A proline at the start of a helical stretch, surrounded by loops rich in glycine, marks this site on an ester cyclase from an Ignavibacteria bacterium. The binder was a three-helix miniprotein of 69 residues. Its structures and binding effects all came from model predictions, and experiments might show something different.

Target sequence: MSPANIIEEFLIAIEQRNFTKAEDLLSNSFKVTGVAPDTLDASGFMSIHRALGNGIPDFRFNYEFLKEKGGAVNVRFHITGTHTKSMPAPYAGLRTIAPTNKSVNMPDEQVEFTVRDNKIQKLQVTHVEGGGLPGLLKQIGVDLRVEA

Starting binder: SEEKVLEFLVYMIQYEGDEEELDELYEQIRRLLYRALRNASSPEERAKLREIAEKLAEEYEERKKEIES

The predicted pose of the binder on its target:
Amino acid sequence: MSPANIIEEFLIAIEQRNFTKAEDLLSNSFKVTGVAPDTLDASGFMSIHRALGNGIPDFRFNYEFLKEKGGAVNVRFHITGTHTKSMPAPYAGLRTIAPTNKSVNMPDEQVEFTVRDNKIQKLQVTHVEGGGLPGLLKQIGVDLRVEA
Amino acid sequence: SEEKVLEFLVYMIQYEGDEEELDELYEQIRRLLYRALRNASSPEERAKLREIAEKLAEEYEERKKEIES
Repeated sequence: MSPANIIEEFLIAIEQRNFTKAEDLLSNSFKVTGVAPDTLDASGFMSIHRALGNGIPDFRFNYEFLKEKGGAVNVRFHITGTHTKSMPAPYAGLRTIAPTNKSVNMPDEQVEFTVRDNKIQKLQVTHVEGGGLPGLLKQIGVDLRVEA
Repeated sequence: SEEKVLEFLVYMIQYEGDEEELDELYEQIRRLLYRALRNASSPEERAKLREIAEKLAEEYEERKKEIES
């Protein structure tokens, strides 16, 4: 199975909220950077997407494959969806976010997947203004800066 | 935990594109850090909070330069 096909299966599984299937496509040593302050493992990454999928049932990556060389695949995301359901804390220490019914239309985000032995080894998300989990939370009107 | 919330707030700095909002976020994080340091009960907790404070200063200065350029 090609690296692009593995990545597409992974992204579709997340969009369908089949997180067991998505996690099965990750290597035991999977690491992701650019999503949270920490480098996350598979469990941490899936926890974020489980929260996003609960709050945004129509979550879509709207992915476009750009360039593939060996096991490295560059993908552009254009995340969209509407926050129609309760979103559990998307990161440790944050709170559950009641439905806002606001739409999310994220800027284009560049990501690089590294695939080896039919498993995703690494994901690196490039920072952009208005992107990331902070950008998504801002679009749905969540202001973490005034927490009591 | 309080440390995790503070780490996430510092992380948010690199995503702020408006100087006024960035300054407001910076001041809010500073107030939260001051309160946390005052209430810290162990040297380990204080050391972690000081590391977060150093990271905050670095991220704020870098982001400020990016917006101004």

The binder's first helix lay across that proline, the target's Pro134, while its second reached the target's Arg145. Each step mutated the best design so far, the parent sequence, and was compared with it. Mutations always refer to the binder, and the partners they touch belong to the target.

The first step, Met12Asp, replaced a first-helix methionine that rested against Pro134 and Leu144. Predicted binding was sharply reduced, and no reliable complex emerged. A carboxylate would probably give up water here with nothing on these nonpolar partners to compensate.

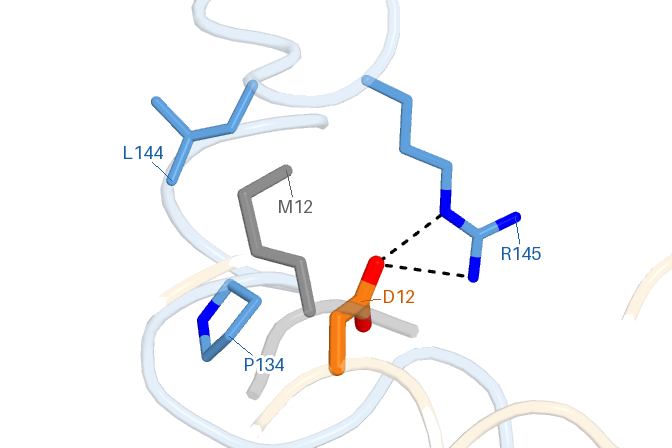
Met12Asp near Pro134, Leu144 and Arg145, with the old side chain gray, the new one orange and target residues blue. These views use one predicted model apiece and draw its polar contacts as dashes; the text follows the consensus of the predictions, so the two can differ.

Phe8Leu changed a ring nestled among Pro37, Tyr91, Leu94, Leu133, Pro134, Leu137 and Leu144. The calculation strongly disfavored it and could not place the binder with confidence. Leucine is also hydrophobic, but likely too small to span this pocket.

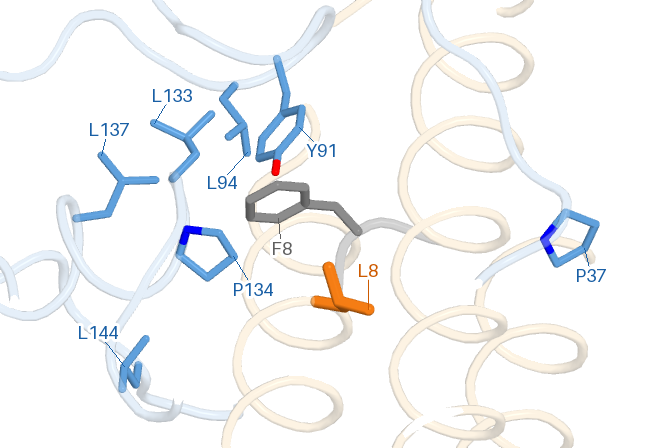
Phe8Leu among Pro37, Tyr91, Leu94, Leu133, Pro134, Leu137 and Leu144.

Glu7Asn, Gln14Asn and Gln28Leu came together. Glu7 had sat near the like-charged Asp38, Gln14 had touched His127 and hydrogen-bonded to it through the binder's backbone, and Gln28, on the second helix, had bonded to the backbone of Arg145. The variant scored far below the starting design, with no dependable pose. Lost polar contacts may have mattered, but no single mutation could be blamed.

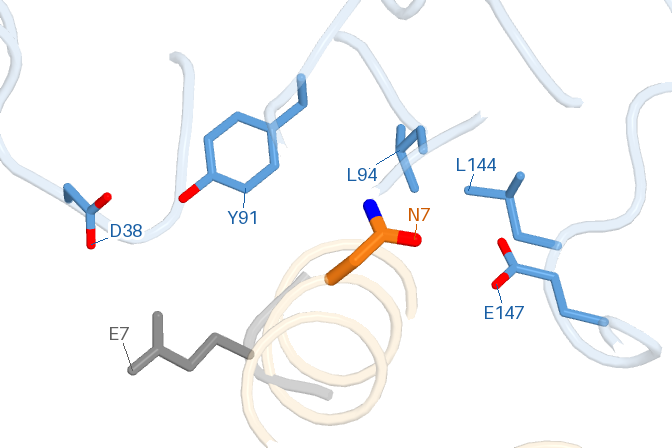
Glu7Asn laid onto the parent's pose, with Asp38, Tyr91, Leu94, Leu144 and Glu147.

Tyr15Ser removed a ring near the end of the first helix that lay against His127, Gly131, Gly132 and Pro134. This was expected to be a much weaker binder, and its position was uncertain. Glycines leave backbone exposed for a flat ring to cover, which serine presumably could not do.

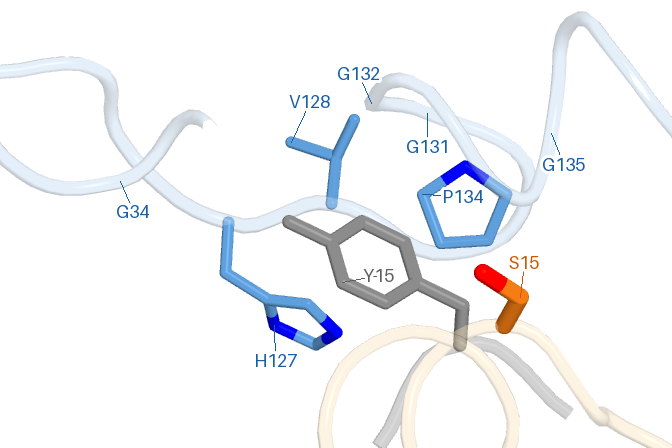
Tyr15Ser on the parent's pose, near His127, Gly131, Gly132 and Pro134.

Tyr11Phe deleted the hydroxyl from a tyrosine that hydrogen-bonded to the backbone of Gly34, Val35 and Ala36 and also touched Pro37 and Pro134. Predicted binding improved, and this became the parent sequence. Phenylalanine covered the same residues without those bonds, while the binder's Leu32 picked up Ala148. The ring apparently supplied what this loop needed.

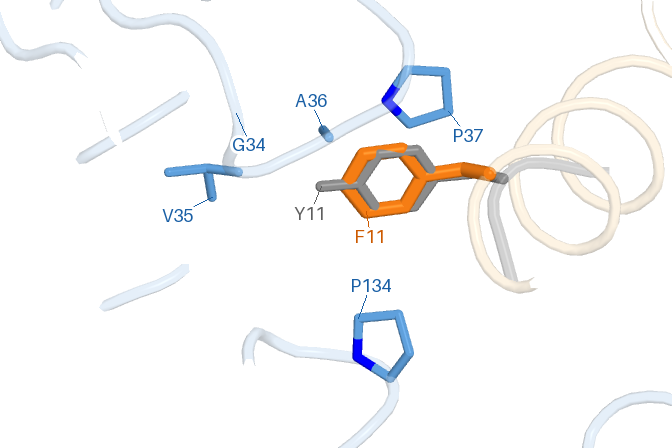
Tyr11Phe beside Gly34, Val35, Ala36, Pro37 and Pro134.

Next came Tyr15Asn. In this parent, Tyr15 supplemented its packing with a hydrogen bond to the Gly34 backbone and a main-chain bond to Gly130. The variant was predicted to bind far worse and found no convincing pose. An amide can form hydrogen bonds, but likely lacks the reach and surface of the ring.

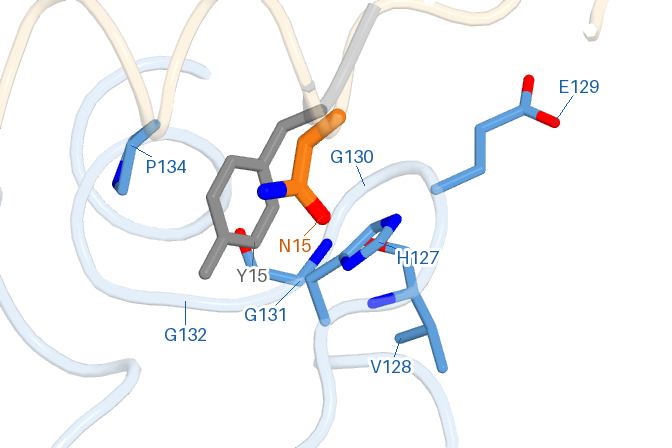
Tyr15Asn overlaid on the parent's pose, with the stretch from His127 to Gly132, and Pro134.

Gln14Met altered a glutamine that lay against His127 and hydrogen-bonded to it. It was heavily disfavored by the calculation, which gave no trustworthy complex. Methionine is similar in length but has no amide, suggesting that the polar tip mattered.

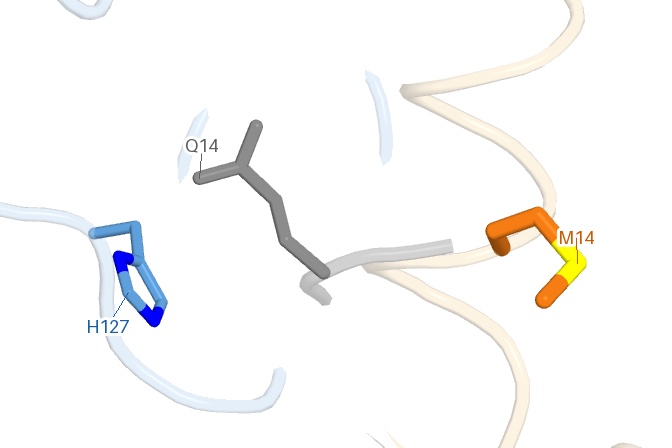
Gln14Met on the parent's pose, beside His127.

Val5Leu lengthened a side chain early in the first helix that touched Gly93. It scored above the parent sequence and was carried forward. Leucine reached Val146, although the binder's Leu32 lost Ala148. The extra nonpolar reach may have helped, as may leucine's greater preference for helices.

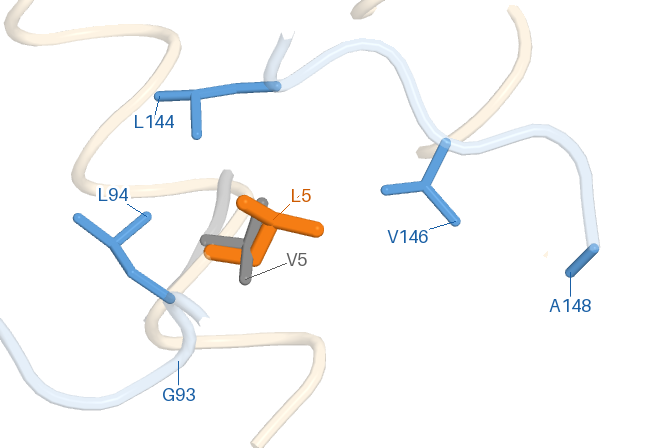
Val5Leu with Gly93, Leu94, Leu144, Val146 and Ala148.

Met12Ala trimmed the methionine lying on Pro134 and Leu144 to a methyl group. Predicted binding improved greatly, giving a new parent. Alanine kept only Pro134, but its neighbors adjusted: Phe11 gained Gly34, Gln14 traded its backbone bond to His127 for a side-chain one, and Tyr15 made its main-chain bond to Gly130. A small residue probably let the helix settle closer, without the cost of burying aspartate's charge.

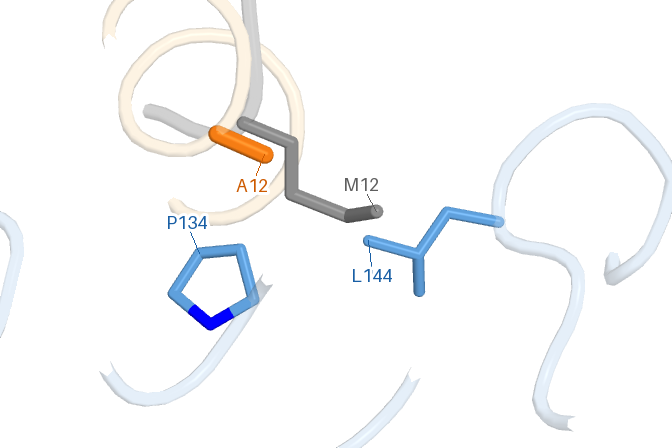
Met12Ala next to Pro134 and Leu144.

Lys4Pro, Tyr15Thr and Gln28Thr were then combined. Lys4 had touched Ala92, Tyr15 had covered the glycine loop from His127 to Pro134, and Gln28 had leaned on Arg145. The result was expected to be a far weaker binder, with no settled pose. Given the earlier substitutions, losing the tyrosine was the likeliest cause, though this step did not isolate it.

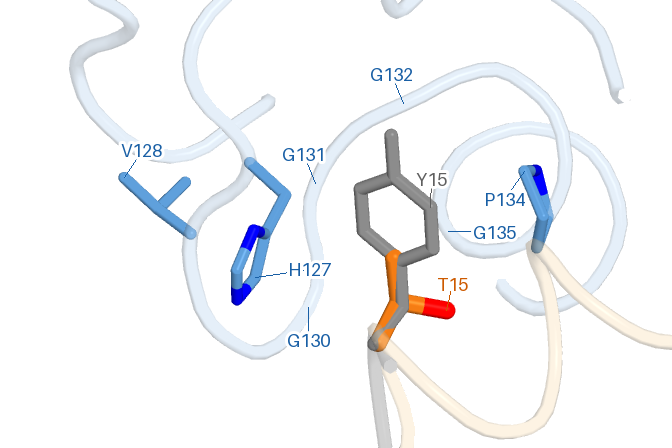
Tyr15Thr laid onto the parent's pose, near His127, Gly130, Gly131, Gly132 and Pro134.

Gln14Tyr put an aromatic ring in place of the amide bonded to His127. The variant scored well below the parent sequence and could not be docked reliably. Like methionine, tyrosine probably failed to reproduce the glutamine's hydrogen bond, its hydroxyl being held farther out on a rigid ring.

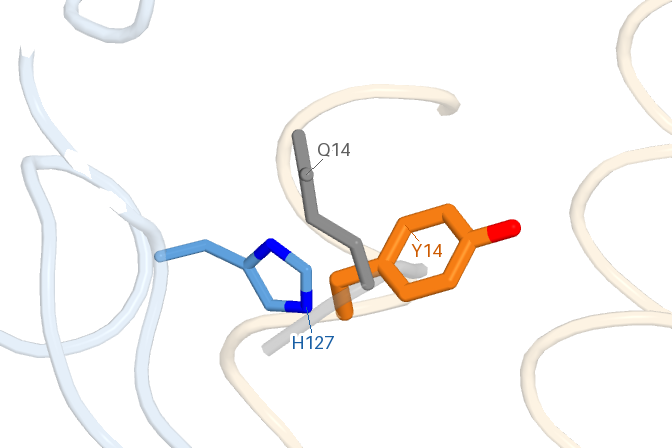
Gln14Tyr on the parent's pose, next to His127.

Tyr15Thr was then made alone, replacing the ring that covered His127, Gly131, Gly132 and Pro134. Predicted binding fell steeply, again without a credible complex. This mutation was therefore enough to account for the triple mutant's result. Serine, asparagine and threonine all pointed to a need for a large side chain here.

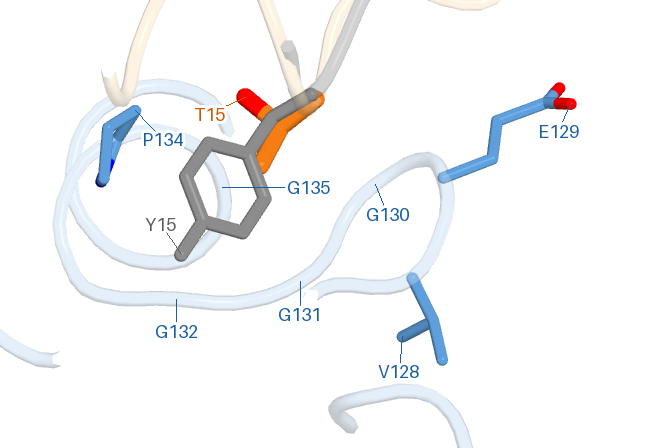
Tyr15Thr overlaid on the parent's pose, with the stretch from Val128 to Gly132, Pro134 and Gly135.

Lys4Pro, by itself, replaced the lysine touching Ala92. Predicted binding was essentially unchanged, and the parent was retained. Proline touched Ala92 too, and was probably tolerated because a helix's first turn does not need the backbone NH that proline lacks.

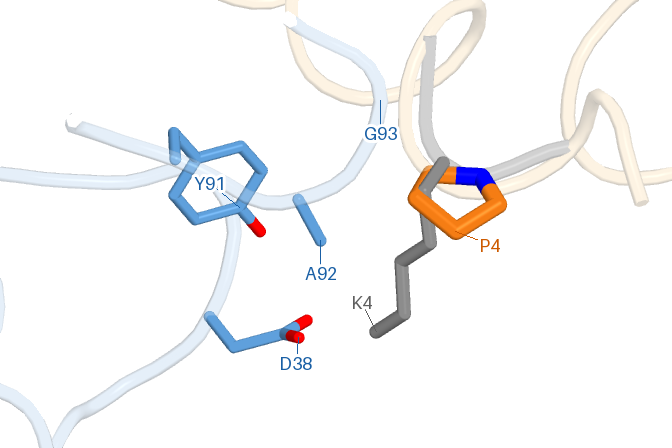
Lys4Pro near Asp38, Tyr91, Ala92 and Gly93.

The next step joined Lys4Pro with Glu7Lys and Leu9Lys, at positions touching Ala92, Pro37 and Leu144 respectively. The calculation favored the combination, and all three were carried forward. Pro4 stayed on Ala92, Lys7 kept Pro37 and formed a salt bridge with Asp38, and Lys9 hydrogen-bonded to the backbone of Leu144 and Val146. The binder's Gln28 also gained Val146. Since proline alone had been neutral, the lysines plausibly supplied the benefit through charge pairing and backbone bonds, but neither was tested separately.

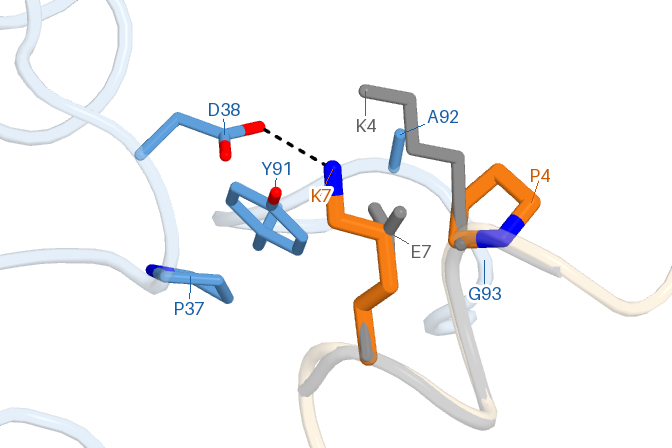
Lys4Pro and Glu7Lys with Pro37, Asp38, Tyr91, Ala92 and Gly93.

Leu32Ile changed a second-helix residue that had no persistent target contact in this parent. It scored about level and was not kept. Isoleucine touched Glu147, and the binder's Gln28 regained its bond to the Arg145 backbone, but these peripheral contacts seemed to add little.

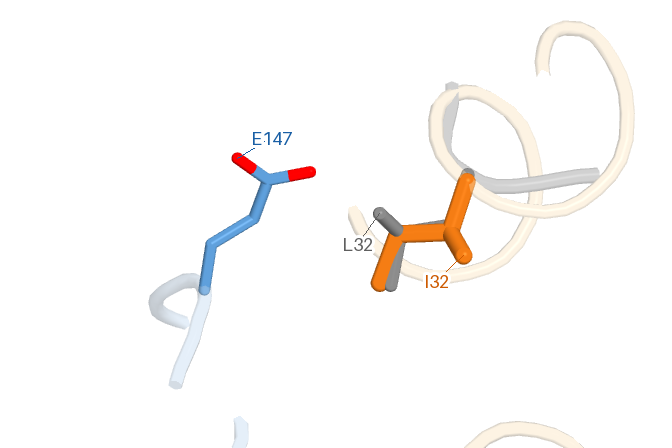
Leu32Ile beside Glu147.

Phe11Tyr restored the hydroxyl to the ring lying along Gly34 to Pro37 and against Pro134. Predicted binding hardly moved, so phenylalanine stayed. Tyrosine bonded to the backbone of Gly34 and Val35, perhaps only repaying the cost of taking its hydroxyl out of water. Phenylalanine's earlier advantage evidently depended on the surrounding sequence.

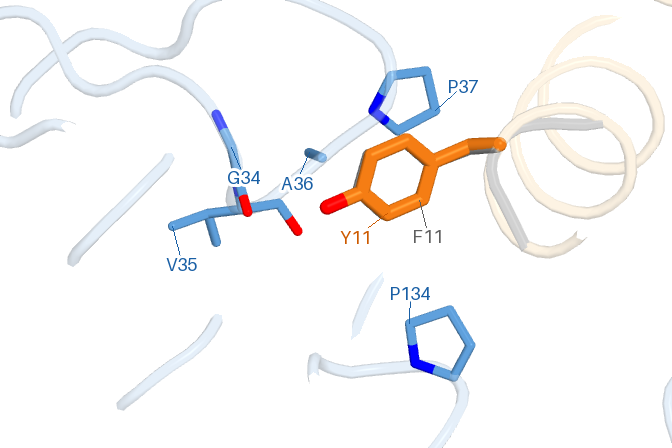
Phe11Tyr with Gly34, Val35, Ala36, Pro37 and Pro134.

Phe8Ile put a branched side chain into the pocket lined by Tyr91, Leu94, Leu133, Leu137 and their neighbors. It was predicted to bind much worse, and no reliable arrangement was found. As with leucine, hydrophobicity without the ring's size and shape seemed insufficient.

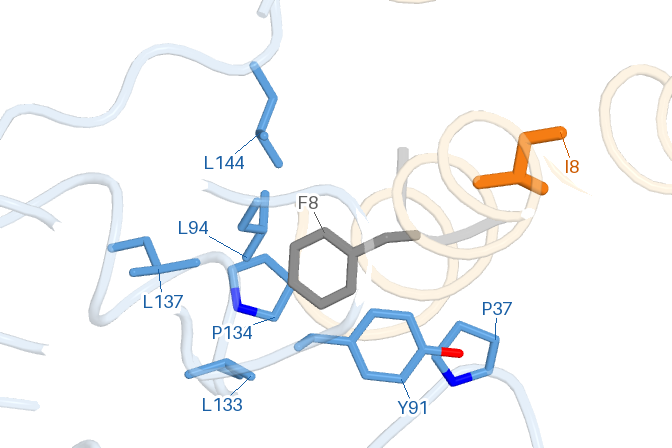
Phe8Ile on the parent's pose, among Pro37, Tyr91, Leu94, Leu133, Pro134, Leu137 and Leu144.

Lys7Arg exchanged the lysine that touched Pro37 and paired with Asp38. The calculation strongly disfavored it and left the binder's placement uncertain. Arginine keeps the positive charge, so the contacts did not explain this, though its bulkier tip may have fitted poorly.

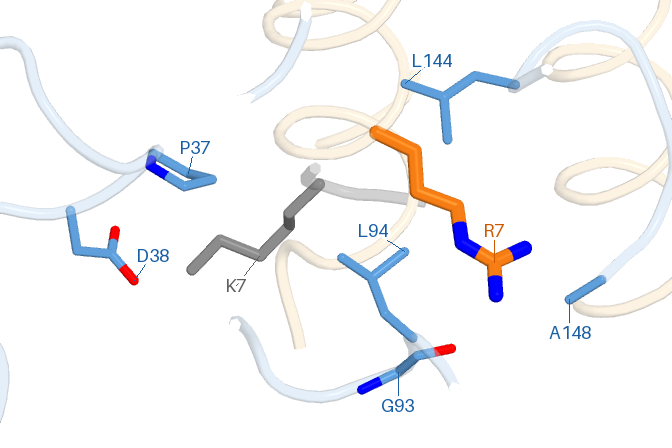
Lys7Arg laid onto the parent's pose, with Pro37, Asp38, Gly93, Leu94, Leu144 and Ala148.

Phe11Leu replaced the ring spanning Gly34 to Pro37 and Pro134 with an aliphatic side chain. Predicted binding was greatly reduced. Leucine held only Ala36 and Pro37, and the binder's Phe8 lost Pro37 as well. An aromatic ring here likely both bridged the two sides of the site and steadied its neighbor.

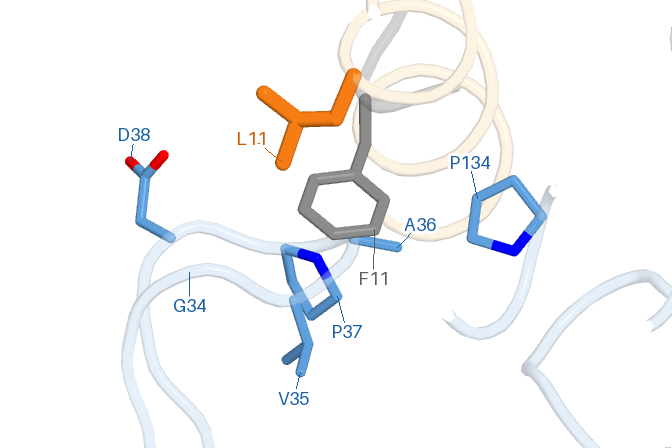
Phe11Leu near the stretch from Gly34 to Asp38, and Pro134.

The best design carried Lys4Pro, Val5Leu, Glu7Lys, Leu9Lys, Tyr11Phe and Met12Ala. It was predicted to bind far better than the starting design, with a confidently modelled interface.

Final binder: SEEPLLKFKVFAIQYEGDEEELDELYEQIRRLLYRALRNASSPEERAKLREIAEKLAEEYEERKKEIES

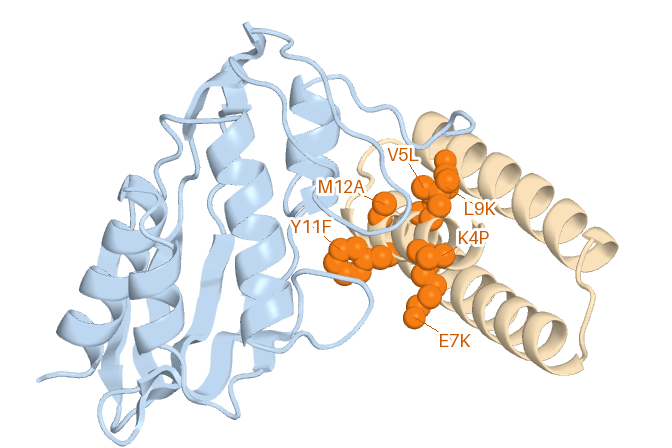
The final complex, with the target pale blue, the binder pale orange and side chains that differ from the start as orange spheres.

For this target, the predictions favored a helix presenting three aromatic rings around Pro134. On the binder, that meant phenylalanine at position 8 for the hydrophobic pocket, phenylalanine or tyrosine at 11 along the Gly34 to Pro37 loop, and tyrosine at 15 over Gly131 and Gly132. Between them, position 12 did best as a small, nonpolar alanine, and position 14 as a glutamine bonded to His127.

Around this core, the calculation preferred leucine at 5, which ended up against Gly93, and, as a pair, lysines at 7 and 9 facing Asp38 and the backbone of Leu144 and Val146. Positions 4 and 32 tolerated the changes tried. The binder's Glu16 and Glu21 paired with Lys138, Glu24 with Arg145 and Arg63 with Glu129, though these salt bridges were never tested. The predictions argued against smaller, nonaromatic residues at 8, 11 or 15, an acid at 12, methionine or tyrosine at 14, and arginine at 7.